# Substitutions in a nanobody designed against Gluconacetobacter SecB

The target was SecB from Gluconacetobacter, a chaperone that holds proteins unfolded for export. The modelled site consisted mainly of strands and loops, with a small helical contribution.

Target sequence: MTEGHAVDTISGAAAGPPASSPPPTPRALIVSQYVKSVAFAVPAAPGVHAAPKVLPVLTLDLDVDARQMDGSPTLFEVALTLRCRGNAAPAGQAPPAPVIFEADIAYASLVSLHDATPATLEALLLIEVPAMIFPAARNMLADLTREAGFAPVLMQPVDFSALYRARR

Starting nanobody (VHH) sequence: QLQLVETGGGLVKPGGSLRLSCVVSGFDVLYYQMAWVRQAPGKELEWVSSIYSLVANIYYEDSVKGRFTISTDNAKNTLYLQMSSLKPEDTAVYYCARDDFDNGALAYWGQGTQVTVSS

Modelled complex:
Amino acid sequence: MTEGHAVDTISGAAAGPPASSPPPTPRALIVSQYVKSVAFAVPAAPGVHAAPKVLPVLTLDLDVDARQMDGSPTLFEVALTLRCRGNAAPAGQAPPAPVIFEADIAYASLVSLHDATPATLEALLLIEVPAMIFPAARNMLADLTREAGFAPVLMQPVDFSALYRARR
Amino acid sequence: QLQLVETGGGLVKPGGSLRLSCVVSGFDVLYYQMAWVRQAPGKELEWVSSIYSLVANIYYEDSVKGRFTISTDNAKNTLYLQMSSLKPEDTAVYYCARDDFDNGALAYWGQGTQVTVSS
């Protein structure tokens, strides 16, 4: 049953169908946030720490995934996967530069959708929720790299709507 | 579907300046490591500079430090290389390139633009 809306007939119904109140606004409520997995290694240790400090050349990959919880029309898990590699030299050199460190972080949220429609579902899950939980994943990467003895890797804000459009 | 198109090359006298542009489509330059690589006549490819704007990560090959500046303009989805104090040794075809996380290599390349520095 849809929607509320409207019966757009104004006739006599004080609470006439669909036209008598504004439609509800779709929203996502964060139920919980959690680490799904963290992998971090410093293959260049101990040698990287015995030499003058080198600023690693960074590559990153950020991905967003969402899945519905079994048996629920409104509960979803949204996961960010953040992979980061620090290399001893820029890509494109031969031989390829040694890897200094690698990080692979999966950080997720369980969310409850309210008043979502098929038209709004992907935006809530792949744009809005990722933007809400991204700062925690970003801080984990910064903390891991700092604890490993490097300058912390600090990501700039991410425009998840742009990321979503690029991936389709 | 990915395209990288370099422009701005040309002939310039030693000490001169040029600005190279790489207009990108199919991905957002902000979110990838972008690089300039050059190939002088009869020489191997030489990495020049890299930028990864998402993490404020910028690097230069030693011989161009202080003379070249790499940058991006996200609104135009364009990578730049401002070259000044050009020397004959800078003569090369300059390529714009993007990394691929899984390969650890520069995987996507433009067609290149010729820079010639001569008297």
């Amino acid at each position: 049953m849809t929607e509320g809306h409207a019966v757009d007939t104004i006739s006599g119904a004080a609470a006439g169908p669909p036209a008598s109140s504004p439609p509800p606004t779709p929203r996502a409520l964060i139920v919980s946030q959690y680490v799904k997995s963290v992998a971090f290694a410093v293959p260049a240790a101990p040698g990287v720490h015995a030499a003058p400090k080198v600023l690693p050349v960074l590559t990153l990959d950020l991905d967003v995934d969402a899945r519905q919880m079994d048996g629920s029309p409104t509960l979803f898990e949204v996961a960010l996967t953040l992979r980061c590699r620090g290399n001893a030299a820029p890509a494109g050199q031969a031989p390829p530069a040694p890897v200094i460190f690698e990080a692979d972080i999966a950080y997720a949220s369980l969310v409850s959708l309210h008043d979502a429609t098929p038209a709004t579902l992907e935006a809530l899950l792949l744009i809005e929720v990722p933007a809400m939980i991204f700062p925690a994943a970003r801080n984990m990467l910064a903390d891991l790299t700092r604890e490993a003895g490097f300058a912390p890797v600090l990501m700039q804000p991410v425009d998840f709507s742009a990321l979503y459009r690029a991936r389709r | 579907q990915l395209q990288l198109v370099e422009t701005g090359g040309g002939l310039v006298k030693p000490g001169g300046s040029l600005r190279l542009s790489c207009v990108v489509s199919g991905f957002d330059v902000l979110y990838y490591q972008m690089a300039w690589v050059r190939q002088a006549p009869g020489k191997e490819l030489e990495w020049v500079s890299s930028i990864y704007s998402l993490v404020a990560n910028i690097y230069y090959e030693d011989s161009v430090k202080g003379r070249f500046t790499i940058s991006t303009d996200n609104a135009k989805n364009t990578l730049y290389l401002q070259m000044s104090s050009l020397k004959p040794e800078d003569t090369a075809v300059y390529y714009c390139a993007r990394d691929d996380f899984d390969n650890g290599a520069l995987a996507y390349w433009g067609q290149g633009t010729q820079v010639t520095v001569s008297s």

All structures and binding outcomes were computed rather than measured. Residues were numbered sequentially along each chain, not by an antibody scheme. Each mutant was compared with its parent, the best design up to that point, and every substitution was in the binder.

## 1. F to E at position 101

With F to E at position 101, interaction with the target was predicted to be strongly disfavoured. In the parent, this CDR3 phenylalanine lay across target strand residues T59 to D61 and R83 to R85, with a backbone hydrogen bond to R85. The mutant could not be placed reliably. Despite the nearby arginines, a carboxylate apparently could not replace the ring's packing.

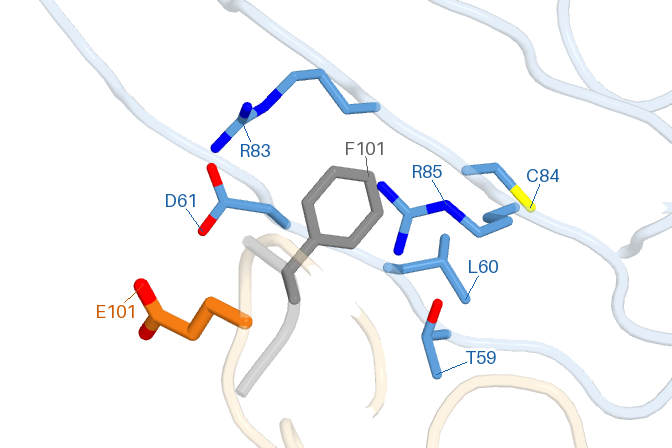
F to E at position 101, overlaid on the parent's pose, with the old side chain gray, the new one orange and target T59 to D61 and R83 to R85 blue. Only one of the repeated predictions is pictured each time, with dashes for its possible hydrogen bonds; the text counts only contacts that most of the models share.

## 2. L to I at position 106

According to the prediction, the mutant with L to I at position 106 bound worse than the parent. The CDR3 leucine had rested against target loop residues A91 and G92. Isoleucine branches closer to the backbone and may have fitted less comfortably, although its placement was too uncertain to show this.

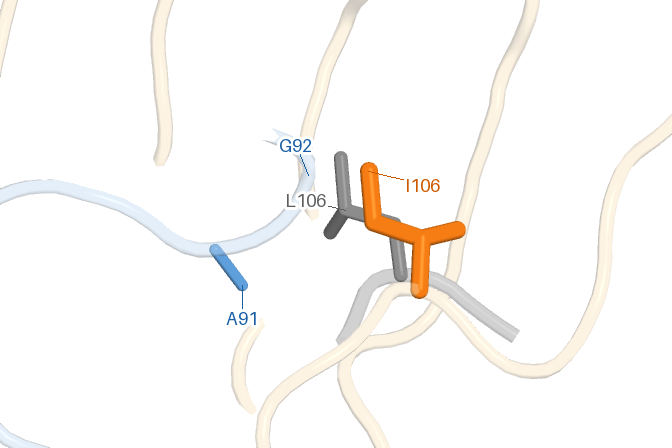
L to I at position 106, with target A91 and G92.

## 3. F to Q at position 101

F to Q at position 101 left the nanobody a much weaker predicted binder, without a dependable binding geometry. Glutamine is neutral, so the glutamate result was probably not due to charge alone. Both substitutions removed the aromatic face that had covered the target strands.

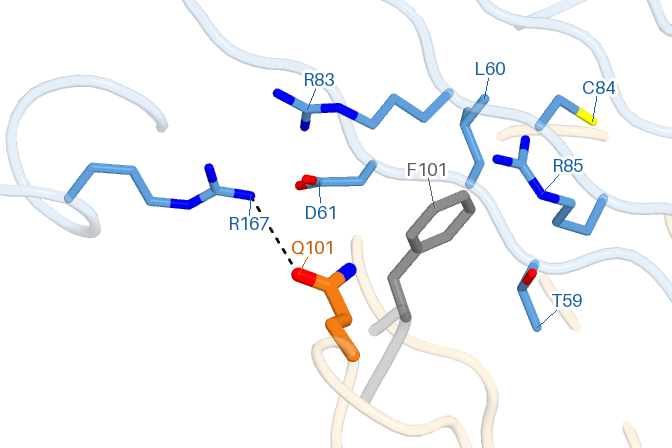
F to Q at position 101, with target T59 to D61, R83 to R85 and R167.

## 4. F to M at position 101

Once the binder acquired F to M at position 101, the complex was expected to be far less stable. No reliable arrangement emerged. Methionine is hydrophobic but flexible, which suggested that the target surface around L60 and C84 needed a flat, rigid partner as well as a nonpolar one.

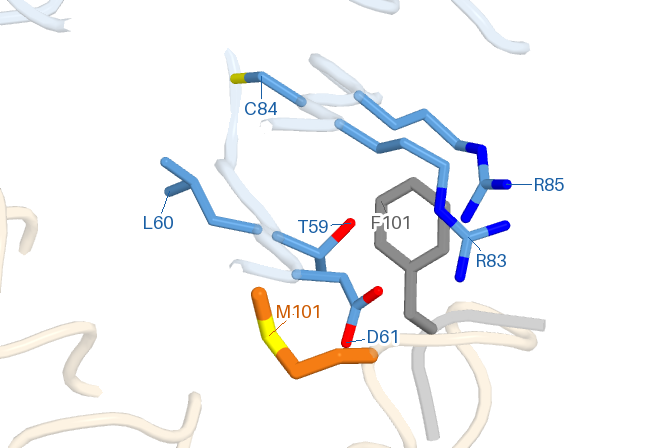
F to M at position 101, overlaid on the parent's pose, with target T59 to D61 and R83 to R85.

## 5. Y to R at position 52

With Y to R at position 52, the computed interaction was heavily disfavoured. This CDR2 tyrosine had lain along target L58, T59 and L60 and hydrogen-bonded to the L60 backbone. The mutant's contacts were unresolved, but a long, charged side chain plausibly suited this leucine-rich strand poorly.

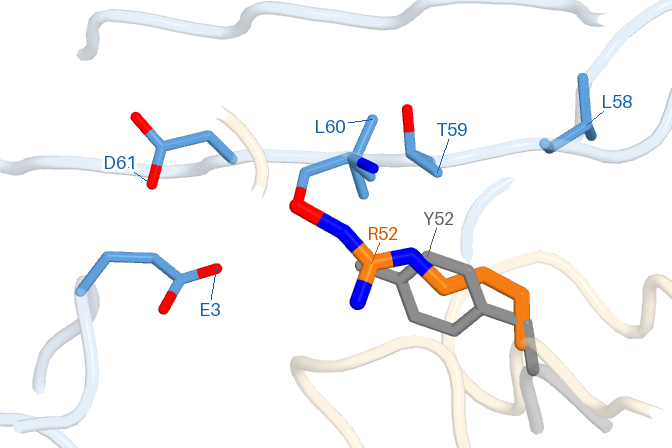
Y to R at position 52, with target E3 and L58 to D61.

## 6. V to S at position 55

The mutant with V to S at position 55 was predicted to bind far worse than the parent. The CDR2 valine had nestled among target L58, L60 and M155, whereas the mutant had no trustworthy placement. Serine, smaller and polar, probably failed to cover this hydrophobic patch.

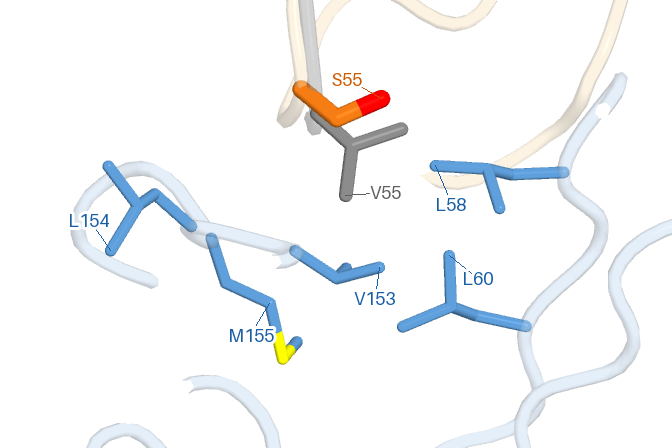
V to S at position 55, overlaid on the parent's pose, with target L58, L60 and V153 to M155.

## 7. Q to F at position 33

Q to F at position 33 made the nanobody a far weaker binder in the model. The CDR1 glutamine had hydrogen-bonded to the backbone of target L58. Phenylalanine may have been too bulky so close to the strand, though the mutant's geometry remained uncertain.

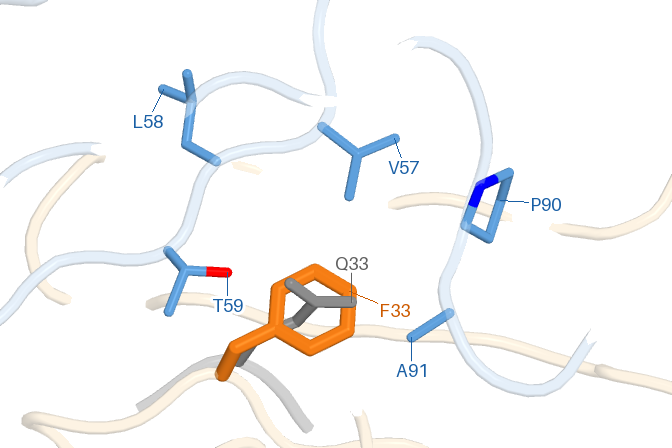
Q to F at position 33, with target V57 to T59, P90 and A91.

## 8. Y to H at position 52

When the binder acquired Y to H at position 52, the complex was predicted to be far more stable, and this mutant became the parent. Histidine kept the packing against target L60 but gave up tyrosine's hydrogen bond and its contacts with target L58 and T59. Binder N57 replaced binder Y59 in hydrogen-bonding to the target P56 backbone, and binder L106 lost contact with target A91 and G92. The smaller ring may have let CDR2 settle better, but the contacts alone did not explain so large a gain.

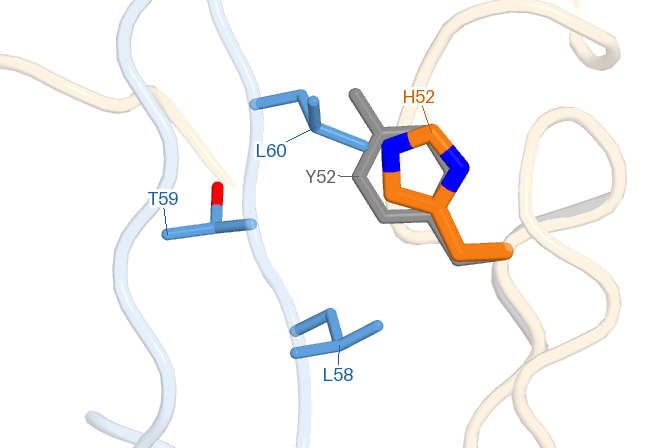
Y to H at position 52, with target L58, T59 and L60.

## 9. A to Y at position 105

With A to Y at position 105, the predicted interaction was essentially unaffected, and the parent was retained. The CDR3 alanine had touched target A91. Tyrosine reached target P95 instead, while binder D99 came against target T59. Exchanging one apparently peripheral contact for another seemed to offer little.

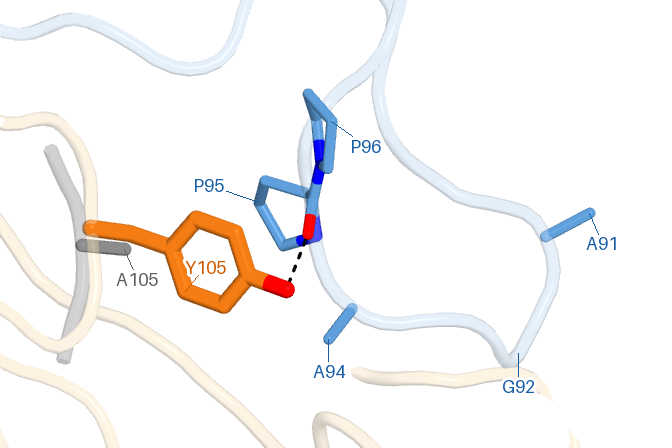
A to Y at position 105, with target A91, G92 and A94 to P96.

## 10. F to R at position 101

According to the prediction, the mutant with F to R at position 101 bound far worse than the parent. Its position on the target was poorly defined. Loss of the phenyl ring was again the likely cause, perhaps compounded by repulsion from target R83 and R85.

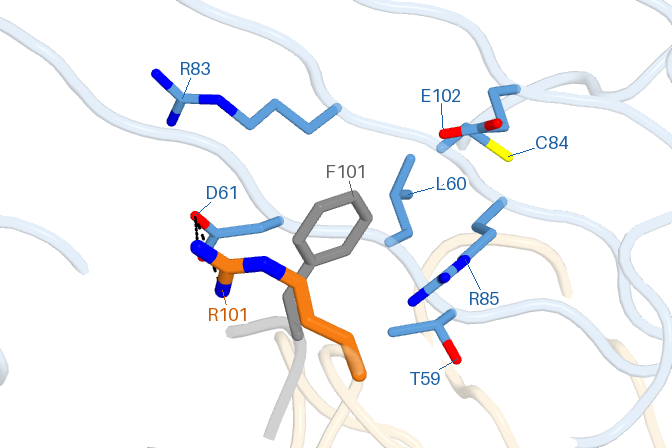
F to R at position 101, with target T59 to D61, R83 to R85 and E102.

## 11. N to S at position 57

N to S at position 57 left the nanobody about as good a predicted binder, and the substitution was not kept. The CDR2 asparagine had hydrogen-bonded to the backbones of target P56 and L58 and leaned against L58, which serine merely grazed. Those bonds may have contributed little overall, since forming them means surrendering bonds to water.

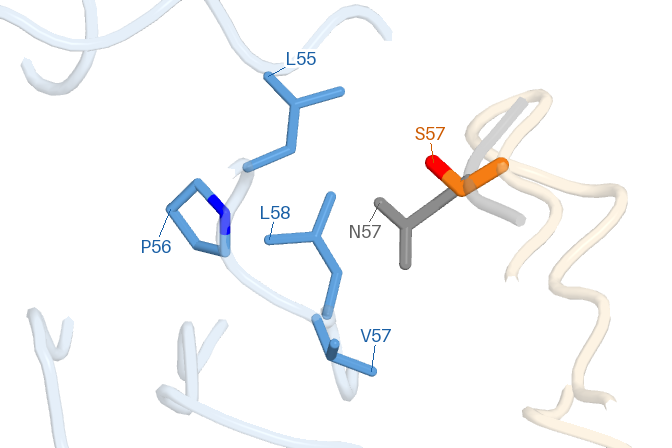
N to S at position 57, with target L55 to L58.

## 12. Q to W at position 33

Once the binder carried Q to W at position 33, the complex was expected to be much less stable. Glutamine had reached the target L58 backbone, but tryptophan could not be located with confidence. Together with the phenylalanine result, this suggested too little room for a large aromatic group.

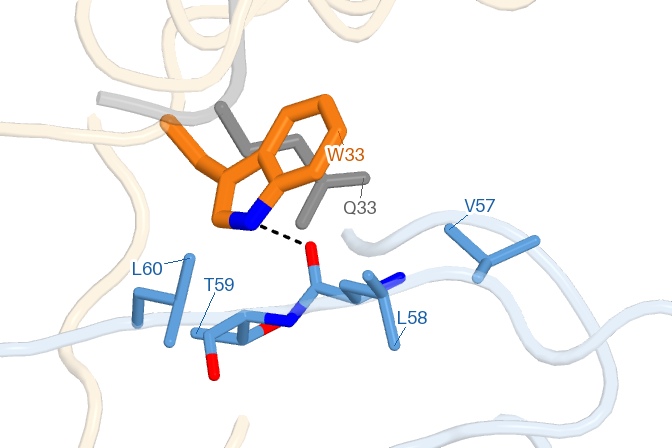
Q to W at position 33, with target V57 to L60.

## 13. L to F at position 30

With L to F at position 30, interaction with the target was predicted to be favoured, and the substitution joined binder H52 in the parent. The CDR1 leucine had made no consistent contact, whereas phenylalanine lay against target loop residue Q156. The broader ring probably extended the interface to a surface that leucine had not engaged.

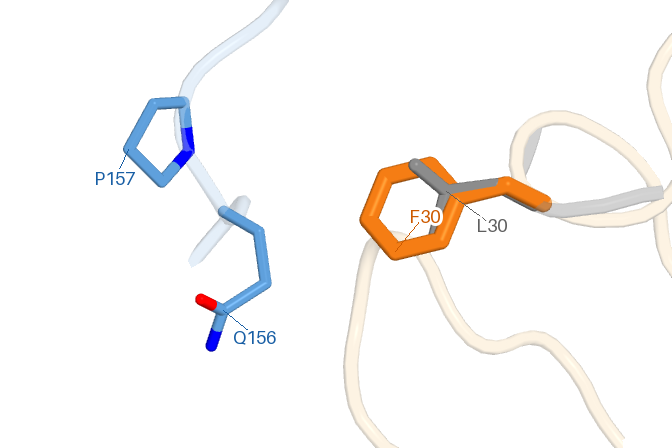
L to F at position 30, with target Q156 and P157.

## 14. F to S at position 30

In the prediction, the mutant with F to S at position 30 bound far worse than the parent. The contact with target Q156 disappeared, and the nanobody shifted on the target. A large nonpolar residue here may therefore have helped to orient the binder, possibly also by supporting CDR1.

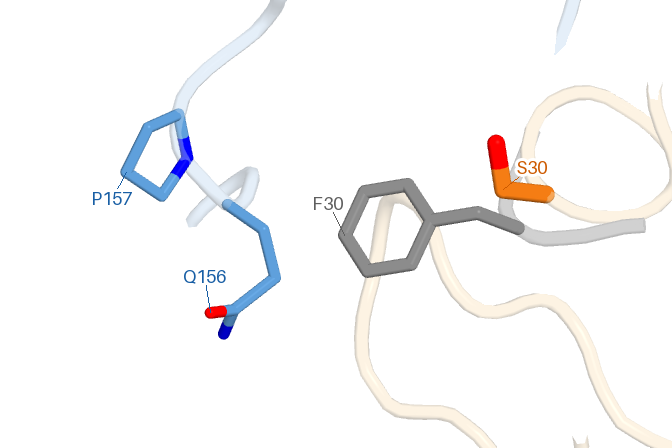
F to S at position 30, with target Q156 and P157.

## 15. Q to L at position 33

Q to L at position 33 left the nanobody a stronger predicted binder, and the substitution was kept. In this parent, glutamine only brushed target V57, L58 and T59, whereas leucine packed against V57. Being close to glutamine in size, leucine probably supplied hydrophobic contact without the crowding inferred for phenylalanine and tryptophan.

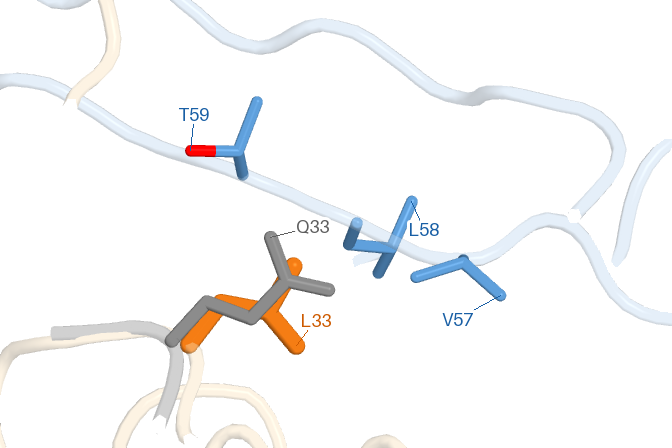
Q to L at position 33, with target V57, L58 and T59.

## The final design and the target's preferences

The best design combined Y to H at position 52, L to F at position 30 and Q to L at position 33. It was predicted to bind far better than the starting nanobody, through a confidently modelled interface.

Final sequence: QLQLVETGGGLVKPGGSLRLSCVVSGFDVFYYLMAWVRQAPGKELEWVSSIHSLVANIYYEDSVKGRFTISTDNAKNTLYLQMSSLKPEDTAVYYCARDDFDNGALAYWGQGTQVTVSS

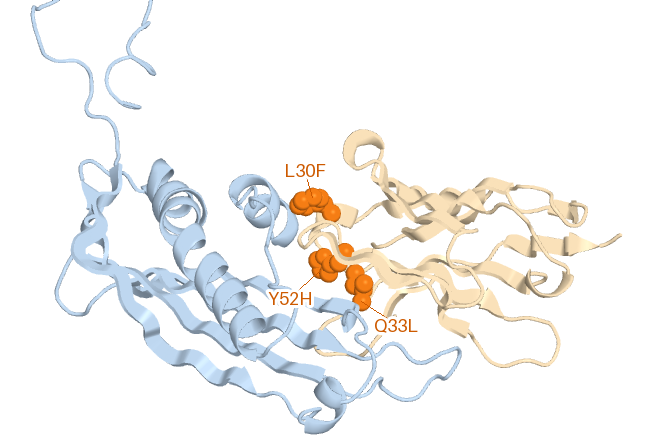
The final complex, with the target pale blue, the binder pale orange and the side chains that differ from the start as orange spheres.

The predictions favoured a binder that covered the target strands with closely fitting, largely nonpolar side chains. They preferred phenylalanine at binder position 101, spanning target T59 to D61 and R83 to R85, and valine at 55, against target L58, L60, V153 and M155. They also favoured a compact histidine ring at binder position 52, a medium-sized aliphatic leucine at 33 and phenylalanine at 30.

Other contacts persisted but were not tested by substitution. Binder Y31 and L54 held the target loop from M155 to D159, binder W47 and Y59 met target P90 and V57 respectively, and binder D102 formed a salt bridge with target R83.

In the binder, the predictions strongly disfavoured charged or flexible replacements at 101, arginine at 52, serine at 30 or 55 and large aromatics at 33. Isoleucine at 106, tried only in the starting design, carried a smaller penalty. Tyrosine at 105 and serine at 57 made little difference. Overall, side-chain shape and packing appeared to matter more to predicted binding than individual side-chain hydrogen bonds.